The surface this antibody Fv covered on its target, a DUF6593 domain-containing protein from Physalacriaceae, consisted of several strands, the loops between them and a neighbouring helix, with charged side chains scattered among hydrophobic ones. All structures and binding effects described here were computed, and none was measured.

Target sequence: MSQNASLILTLQPDNPCNTTITDQDDSGKTLYQVYTLYEPSVTTFVKNGAGDIIASWEWREIRSDIITLLGASPTPVSSWLKKSIVPLKDTVTFEDHAGRKYKWKGNGPGLSFELYREDDKIQPIARFRKSRRTADSTYTLAQLIFDERGEEIRDLIVISFLVLEKSRRETENSTVNRADVRALPAFSF

Starting design: VH: QVQLVQSGAEVKKPGASVKVSCKASGYIFLIFNLNWMRQAPGQGLEWMGWIFPPIGIKTYADKFQGRVTFTLDTSISTAYMELSRLRSDDTAVYYCARFNYGKLPGSDDGGIWGQGTLVTVSS VL: DVVMTQSPLSLPVTLGQPASISCRSSQSLLSILGYSLLHWYLQKPGQSPQLLIYLASNRASGVPDRFSGSGSGTDFTLKISRVEAEDVGVYYCMQSSQLPYTFGQGTKLEIK

Here is the predicted structure of the unmutated complex.
Amino acid sequence: MSQNASLILTLQPDNPCNTTITDQDDSGKTLYQVYTLYEPSVTTFVKNGAGDIIASWEWREIRSDIITLLGASPTPVSSWLKKSIVPLKDTVTFEDHAGRKYKWKGNGPGLSFELYREDDKIQPIARFRKSRRTADSTYTLAQLIFDERGEEIRDLIVISFLVLEKSRRETENSTVNRADVRALPAFSF
Amino acid sequence: QVQLVQSGAEVKKPGASVKVSCKASGYIFLIFNLNWMRQAPGQGLEWMGWIFPPIGIKTYADKFQGRVTFTLDTSISTAYMELSRLRSDDTAVYYCARFNYGKLPGSDDGGIWGQGTLVTVSS
Amino acid sequence: DVVMTQSPLSLPVTLGQPASISCRSSQSLLSILGYSLLHWYLQKPGQSPQLLIYLASNRASGVPDRFSGSGSGTDFTLKISRVEAEDVGVYYCMQSSQLPYTFGQGTKLEIK
């Protein structure tokens, strides 16, 4: 990427279904909280920094997950995040509320997601870097990296990334990469 | 069937602290923040902050930073708000509330507010 | 902080007549998802506030259809098509777009 990143978010832990997402340059500022409830059905919720639930999706075994964006009716994820019908193609497309189109690349085992606006196939507006172990046995945190164009639709990028990365890890068939679906101990009633 | 029940009214002197409790019944805090507000006599509502009970993440409004503390006792489903170094202008009704703008499927309760706790600060 | 300004602050209304309350924010409440993060509450005498309208225009469960909300961005309106005795109280707009959450000053609705 030849242009400087304008926003870097860190995921801690590296789990698209249960994580705290913070601004790397302001580690005390939570921008999103992602939390999964196990009962009565498995549902992942995304809260923004103001504390509003801006999205949720119910996990489904066979059919597409059902996603509810804030202020919208529940809909299948496949109606919003459209996979290519071309065999072996790793792309997923979606639109923002103004009808502008975006394309995620990297929907496959071992790949990392990069997001492009349809009018610029060269410079990604967002990309994901997986957490990695360094030579001194410490970990580099998972990052979601945005340019200024990505910041304009930040919520949509975060939500779509989390949904897709959960699916991508399930396809990898690796327990190290699978999301932990059990909720932490809840406030008891 | 979801309720927030707050502790009773308190009278305090300037410089003291007060600790207001908010006991939840039902499964109220699974994914929601618990908000604290206050309302001085004859005045409007003022947001003080929130806590996310499952993991204890907190946010305080800047005006109260350094004087307010939110805590939890999960064994009795109770949250607490403690306000220190009280002044006469801290006299208010204090509310806990969980907001819900139709965000849980089948749970459109319009949000739940506690009944309020009057704290009077006088010499 | 986002400043919320309500008008009028006192609203005497004849029973059965319409009422309208304005709320203006110091900055846009429009979310990236296309919804305005503006909510209306009613606080009846001696009670805690209760939600009437969320996301500018959605009625909360159990709220009569004589209540309606409109507006987007910075300018919002709550309307009561036909005021009833049970509508007496103080109406607040509240924004959840940014921390700290902030409320309007309140509009006291009274029957003349």
């Amino acid at each position: 990427m030849s242009q400087n990143a304008s926003l870097i978010l860190t995921l801690q832990p590296d789990n698209p279904c249960n994580t705290t997402i913070t601004d790397q340059d302001d580690s005390g500022k939570t921008l999103y909280q992602v939390y999964t409830l196990y009962e009565p059905s498995v549902t992942t919720f995304v809260k923004n920094g103001a504390g509003d639930i801006i999205a949720s999706w119910e996990w489904r075994e066979i059919r597409s997950d059902i996603i509810t964006l804030l202020g919208a009716s529940p809909t299948p994820v496949s109606s919003w995040l459209k996979k290519s019908i071309v065999p072996l193609k790793d792309t997923v497309t979606f639109e923002d509320h103004a009808g502008r189109k975006y394309k995620w690349k990297g929907n496959g085992p071992g790949l990392s997601f990069e997001l492009y606006r349809e009018d610029d196939k060269i410079q990604p507006i967002a990309r994901f870097r997986k957490s990695r172990r360094t030579a001194d046995s410490t970990y580099t945190l998972a990052q979601l990296i945005f340019d200024e164009r990505g910041e304009e639709i930040r919520d949509l990028i975060v939500i779509s990334f989390l949904v897709l990365e959960k699916s991508r890890r399930e396809t990898e068939n690796s327990t190290v990469n699978r999301a932990d679906v059990r909720a932490l101990p809840a406030f008891s009633f | 069937q979801v309720q927030l029940v707050q502790s009773g009214a308190e009278v305090k002197k300037p410089g003291a602290s007060v600790k207001v409790s908010c006991k939840a019944s039902g499964y109220i805090f699974l994914i929601f923040n618990l908000n604290w507000m206050r309302q001085a006599p004859g005045q409007g509502l003022e947001w003080m902050g929130w806590i996310f009970p499952p993991i204890g993440i907190k946010t305080y409004a800047d005006k109260f930073q350094g004087r307010v503390t939110f805590t939890l006792d999960t064994s009795i489903s109770t949250a607490y708000m403690e306000l220190s170094r009280l002044r006469s202008d801290d006299t208010a009704v204090y509310y806990c509330a969980r907001f819900n703008y139709g965000k849980l499927p089948g749970s459109d309760d319009g949000g739940i507010w506690g009944q309020g706790t009057l704290v009077t600060v006088s010499s | 902080d986002v400043v919320m300004t309500q008008s009028p602050l006192s609203l005497p209304v004849t029973l059965g007549q319409p009422a309208s309350i304005s709320c203006r924010s110091s900055q846009s409440l429009l979310s990236i998802l296309g919804y305005s993060l503006l909510h209306w509450y009613l606080q009846k005498p001696g009670q805690s506030p209760q939600l009437l309208i969320y996301l500018a225009s959605n009625r909360a469960s159990g709220v009569p259809d004589r209540f309606s909300g409109s507006g987007s961005g910075t300018d919002f309106t709550l309307k009561i098509s036909r005021v009833e005795a049970e509508d007496v109280g103080v109406y607040y707009c509240m924004q959840s777009s940014q921390l700290p959450y902030t409320f309007g000053q309140g509009t006291k609705l009274e029957i003349k």

Numbering runs sequentially along each chain, without an antibody scheme. Binder residues carry a VH or VL prefix, and unprefixed residues belong to the target. In the starting model, CDR-H1 lay across Y35, L37, F45 and I53, CDR-L3 met the loop around A50 and D52, and CDR-L1 reached L70 and the helix. Each step made one replacement in the current lead, meaning the best design up to that point.

Step 1, VL I32S, was predicted to improve binding. The isoleucine in CDR-L1 had rested against I153 and D155 on the helix, with its backbone hydrogen-bonded to H97. Serine gave up that bond but stayed against I153 and hydrogen-bonded to both the backbone and the side chain of D155. VL L33 also picked up D155, and VH L104 reached T68. A small hydroxyl probably suited the aspartate better than a hydrocarbon that could offer it no polar partner. This variant became the current lead.

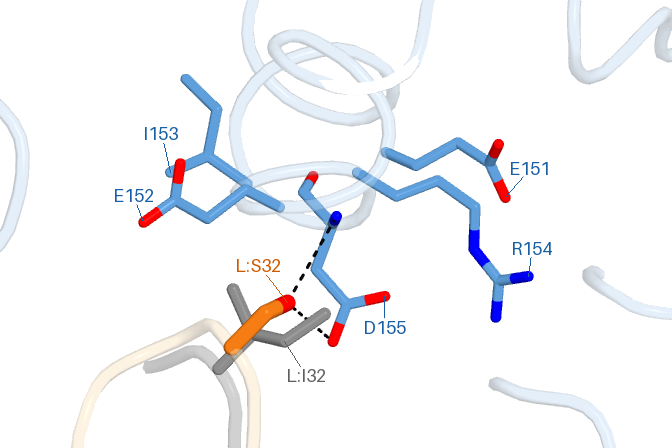
VL I32S is shown beside I153 and D155, with the old side chain in gray, the new one in orange and target residues in blue. In every panel, a dashed line is a polar contact in that particular model; the text follows the consensus of the predictions, so the two can differ.

In step 2, VL L37I left predicted binding about the same. This CDR-L1 leucine had only grazed D52 and L70, and isoleucine grazed D52 alone. Moving the branch point of such a loosely engaged side chain apparently mattered little, and the leucine stayed.

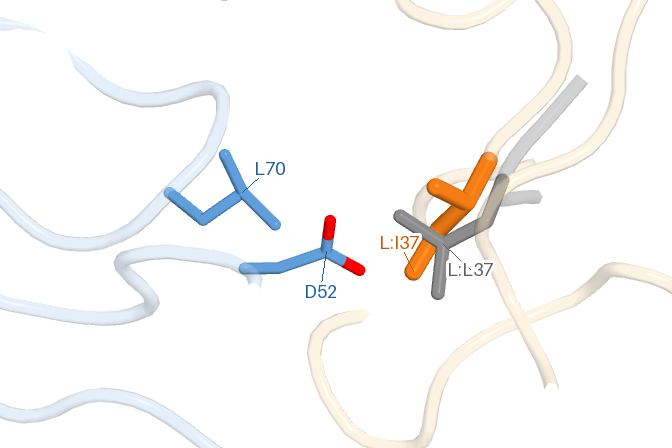
VL L37I is shown with D52 and L70 of the target.

VH G26Y, in step 3, made no appreciable difference to the predicted stability of the complex. Neither glycine nor tyrosine held a lasting contact with the target from this position in CDR-H1. The added ring seems to have found nothing to settle against, and it was not carried forward.

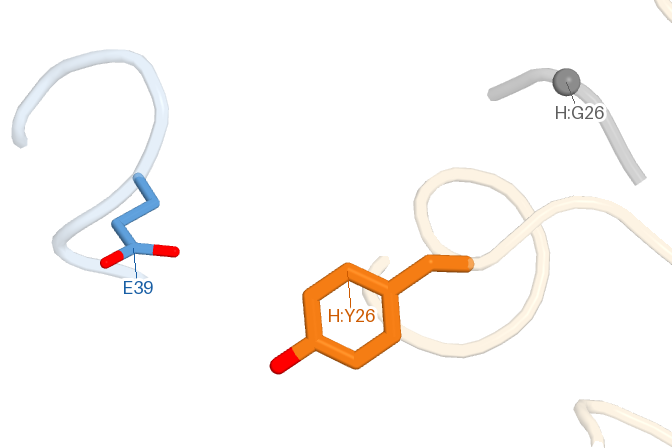
VH G26Y is shown near E39, with the old binder laid onto the new pose.

Step 4 tried VH L104N, which was predicted to be neutral. In CDR-H3, leucine had touched I53 and T68, whereas asparagine kept only I53. Elsewhere, the framework residue VH S77 gained contact with F189. Since a polar side chain of similar size did about as well, the leucine's hydrophobic contact was probably a minor contribution. The current lead was unchanged.

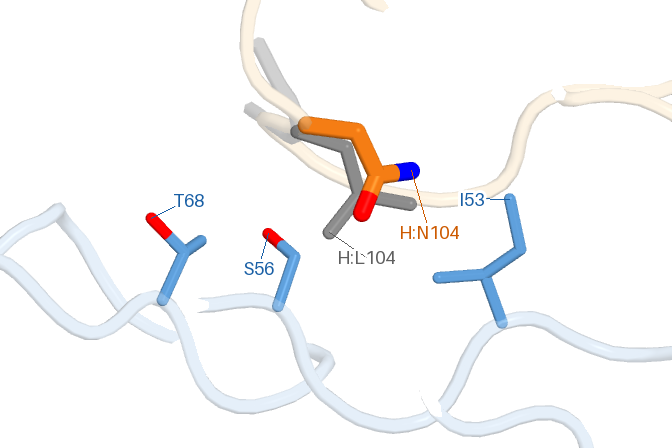
VH L104N is shown with I53, S56 and T68.

The replacement in step 5, VL S96V, was predicted to destabilize the complex severely. This CDR-L3 serine had hydrogen-bonded to D52 in the starting model, although in the current lead it only brushed A50 and D52. The valine variant could not be placed reliably on the target, so there were no new contacts to read. Losing the hydroxyl and putting a branched hydrocarbon beside a carboxylate were both plausible costs. Serine was retained.

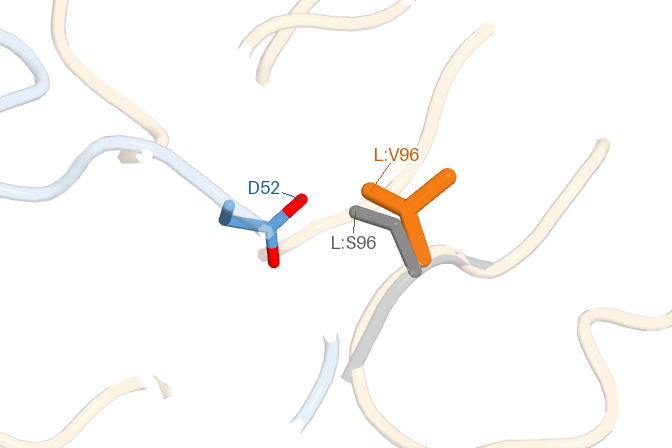
VL S96V is shown near D52, with the variant laid onto the earlier design's pose.

At the same position, step 6 introduced VL S96R and greatly impaired predicted binding. Again the modelling gave no trustworthy arrangement of the complex. Arginine might look like a natural partner for D52, but a salt bridge needs room and suitable geometry as well as opposite charges. Together with the valine result, this suggested a site suited to a small polar residue, and the serine stayed.

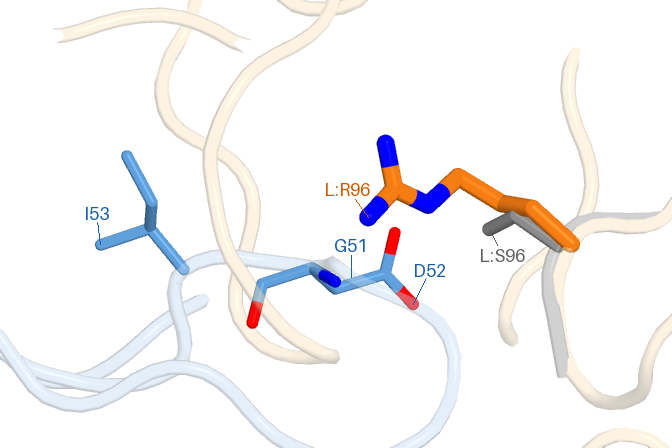
VL S96R is shown with G51, D52 and I53, with the variant laid onto the earlier design's pose.

With VL L37M in step 7, computed binding was essentially unchanged. The longer, more flexible methionine settled against D52 and L70, which leucine had scarcely reached, and VL S32 added packing against D155. The extra contact brought no clear benefit, for reasons the contacts did not reveal, and the replacement was left out.

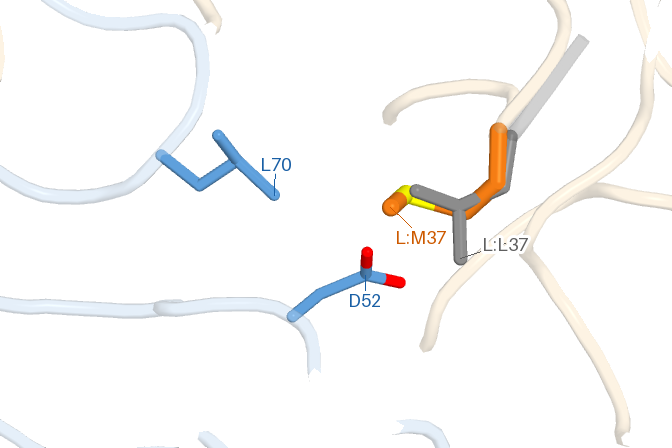
VL L37M is shown alongside D52 and L70.

Step 8, VH F52E, was predicted to stabilize the complex. The phenylalanine in CDR-H2 had leaned on Y35 and K47, and glutamate exchanged that packing for a salt bridge with K47. VH N33 also packed against the lysine. Meanwhile, hydrogen bonds from VH N33 to the G51 backbone and from VH W50 to the A50 backbone disappeared, as did the contact between VH L104 and T68. Pairing the lysine's charge apparently outweighed those losses. The current lead now carried VL I32S and VH F52E.

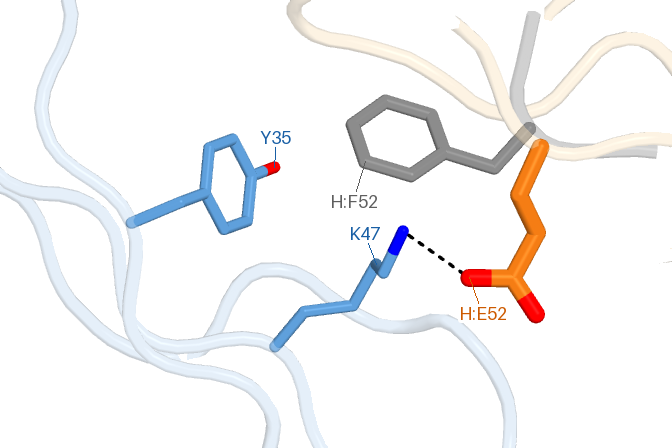
VH F52E is shown with Y35 and K47.

For VH I31F in step 9, the prediction was a sharp impairment of binding. Isoleucine in CDR-H1 had fitted against L37 and F45 on the strands while its backbone hydrogen-bonded to Y35. With phenylalanine, no dependable binding geometry emerged. Both residues are hydrophobic, so shape was the likelier problem: a larger, rigid ring may not have fitted while the backbone stayed close to Y35. Isoleucine was kept.

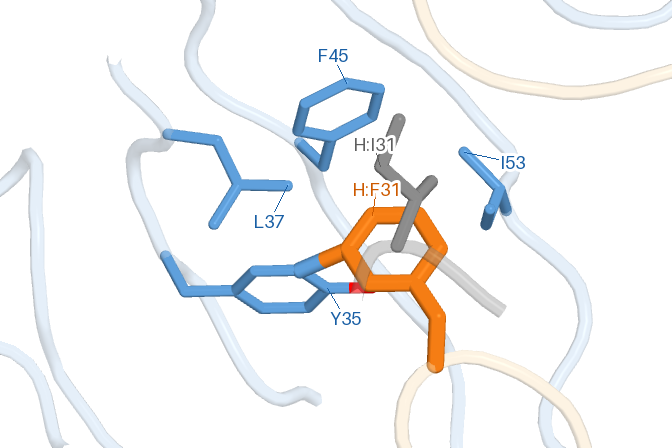
VH I31F is shown among Y35, L37, F45 and I53 of the target.

Step 10 made the replacement VH N33S, which was predicted to destabilize the complex. The CDR-H1 asparagine had both hydrogen-bonded to K47 and packed against it. Serine preserved the bond but lost the packing, and nearby VH I31 lost its contact with L37. The longer amide probably helped seat this part of the loop in a way that a hydrogen bond alone could not. The current lead kept asparagine.

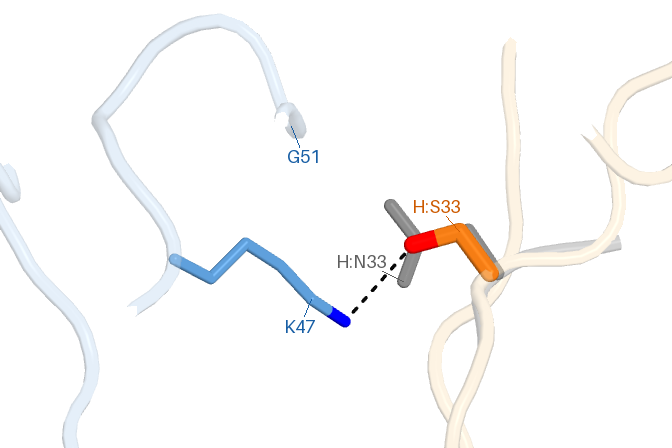
VH N33S is shown next to K47 and G51.

VL Y101L, tested in step 11, neither improved nor impaired predicted binding to any clear degree. The CDR-L3 tyrosine had covered A50 and hydrogen-bonded to its backbone, while leucine made only glancing contact there. Those interactions seemed dispensable, perhaps because water could satisfy the loop backbone about as well. With no gain from leucine, tyrosine remained.

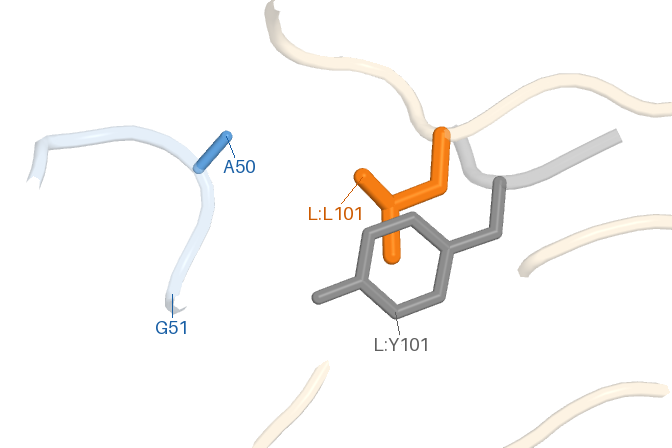
VL Y101L is shown by A50 and G51.

In step 12, VH G102I was predicted to improve binding. Glycine at this CDR-H3 position had made no persistent contact. Isoleucine reached I53, A55, T68, L69 and L70, a largely hydrophobic patch spanning the strands and an adjoining loop. VH L104 let go of I53, and VL S32 gained packing against D155. The likely benefit was burial of nonpolar surface that glycine had no side chain to cover. VH G102I joined VL I32S and VH F52E in the current lead.

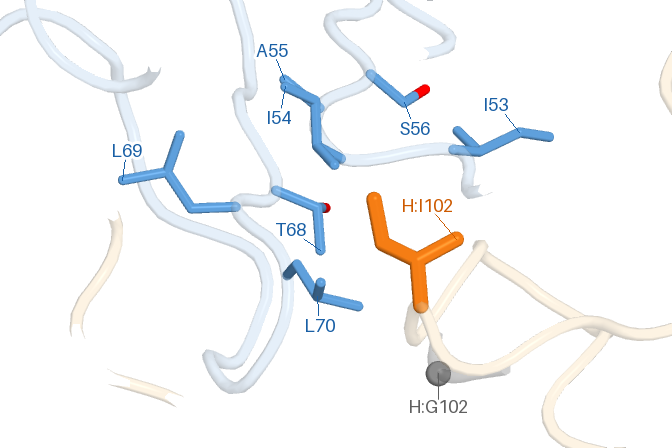
VH G102I is shown with I53, A55, T68, L69 and L70.

Step 13, VH F32Y, left the modelled complex about as stable as before. Either ring at this CDR-H1 position lay against I53, and the added hydroxyl found no partner on the target. The shared aromatic ring presumably did the same job in both, so phenylalanine stayed.

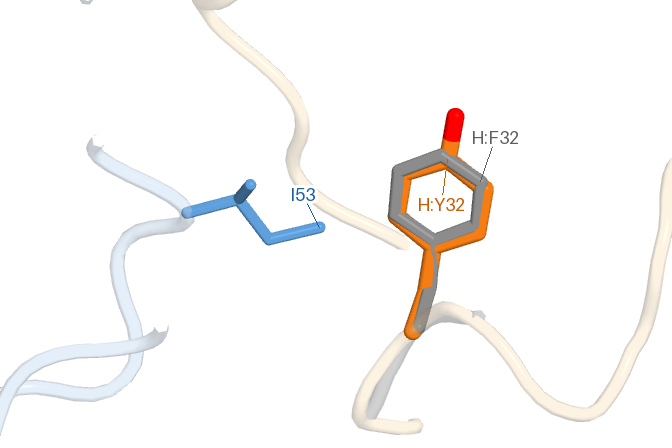
VH F32Y is shown against I53.

VL L37H followed in step 14, with little predicted effect on binding. Histidine formed a hydrogen bond to D52 in place of leucine's faint contacts with D52 and L70, while VL L33 gained L70 and lost I159. The new bond may only have repaid the cost of stripping water from the polar groups. Leucine, isoleucine, methionine and histidine had all performed similarly here, and leucine was retained.

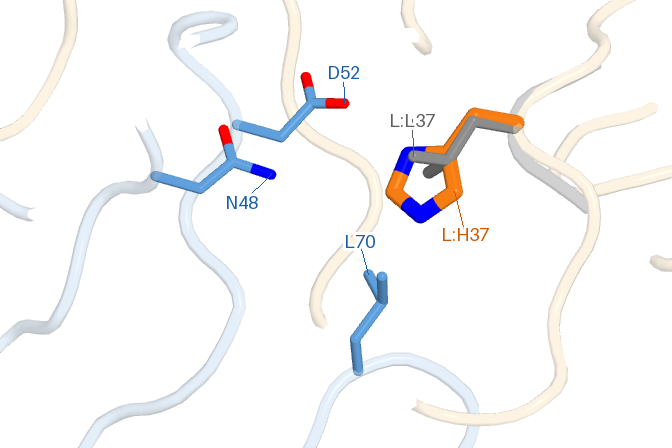
VL L37H is shown with N48, D52 and L70.

Step 15 brought VH Y101K, which was predicted to destabilize the complex strongly. This CDR-H3 tyrosine had only skimmed D52 and L70. Lysine kept a marginal contact with L70 and made no salt bridge to D52, and the hydrogen bond between VL S96 and D52, present in the current lead, was lost. These small changes did not fully explain so large an effect. The ring may have supported the surrounding loops, or the lysine's charge may have been left partly buried and unpaired. Tyrosine stayed.

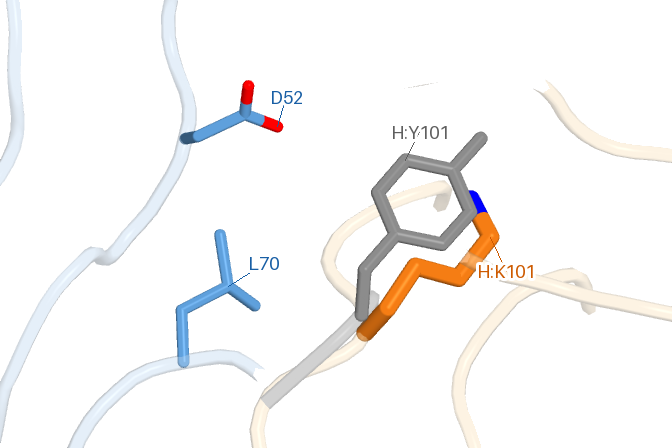
VH Y101K is shown near D52 and L70.

VH I102W, in step 16, was predicted to impair binding substantially. Tryptophan still touched I53 and L70 but lost the contacts isoleucine had made with A55, T68 and L69, while VL L33 gained contact with L70. The broad indole probably could not sit as closely against the strands. Of the three residues seen here, the medium-sized, branched isoleucine appeared to fit best, and it was kept.

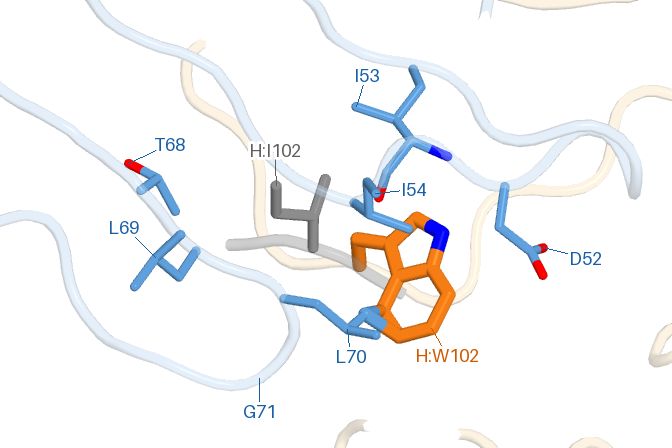
VH I102W is shown with I53, T68, L69, L70 and their neighbours.

The best design overall combined VL I32S, VH F52E and VH G102I. It was predicted to bind far better than the starting design, and its interface was modelled with confidence.

Final design: VH: QVQLVQSGAEVKKPGASVKVSCKASGYIFLIFNLNWMRQAPGQGLEWMGWIEPPIGIKTYADKFQGRVTFTLDTSISTAYMELSRLRSDDTAVYYCARFNYIKLPGSDDGGIWGQGTLVTVSS VL: DVVMTQSPLSLPVTLGQPASISCRSSQSLLSSLGYSLLHWYLQKPGQSPQLLIYLASNRASGVPDRFSGSGSGTDFTLKISRVEAEDVGVYYCMQSSQLPYTFGQGTKLEIK

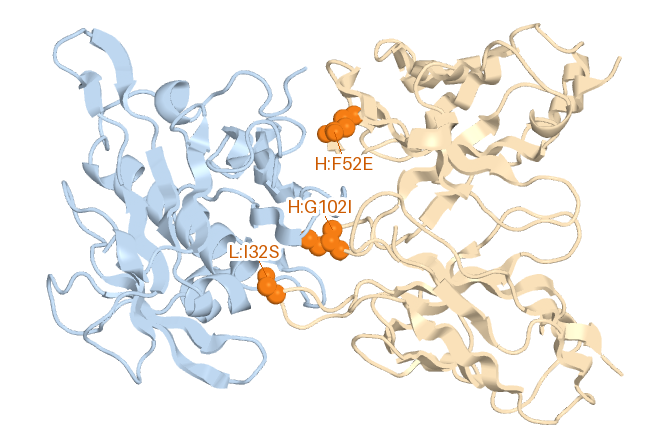
The whole final complex is shown with the target in pale blue, the binder in pale orange and the side chains that differ from the start as orange spheres.

Against this target, the predictions favored branched aliphatic side chains on the hydrophobic strand patches: VH I31 on L37 and F45, and VH I102 on I53, A55 and T68 to L70. At the charged residues they favored well-matched polar partners. K47 was best served by a carboxylate at VH 52 together with an amide at VH 33, D155 by a small hydroxyl at VL 32, and D52 by serine at VL 96. Tyrosine at VH 101 was also worth keeping despite its slight direct contact. VH 26, VH 32, VH 104, VL 37 and VL 101 tolerated the replacements tried but gained nothing clear from them.

The predictions argued against large aromatic rings at VH 31 and VH 102, valine or arginine at VL 96, lysine at VH 101 and shortening VH 33 to serine. Neither added bulk near a hydrophobic patch nor a positive charge near D52 was enough in itself, and predicted binding appeared to depend on a side chain's size and shape suiting the site as well as its chemistry.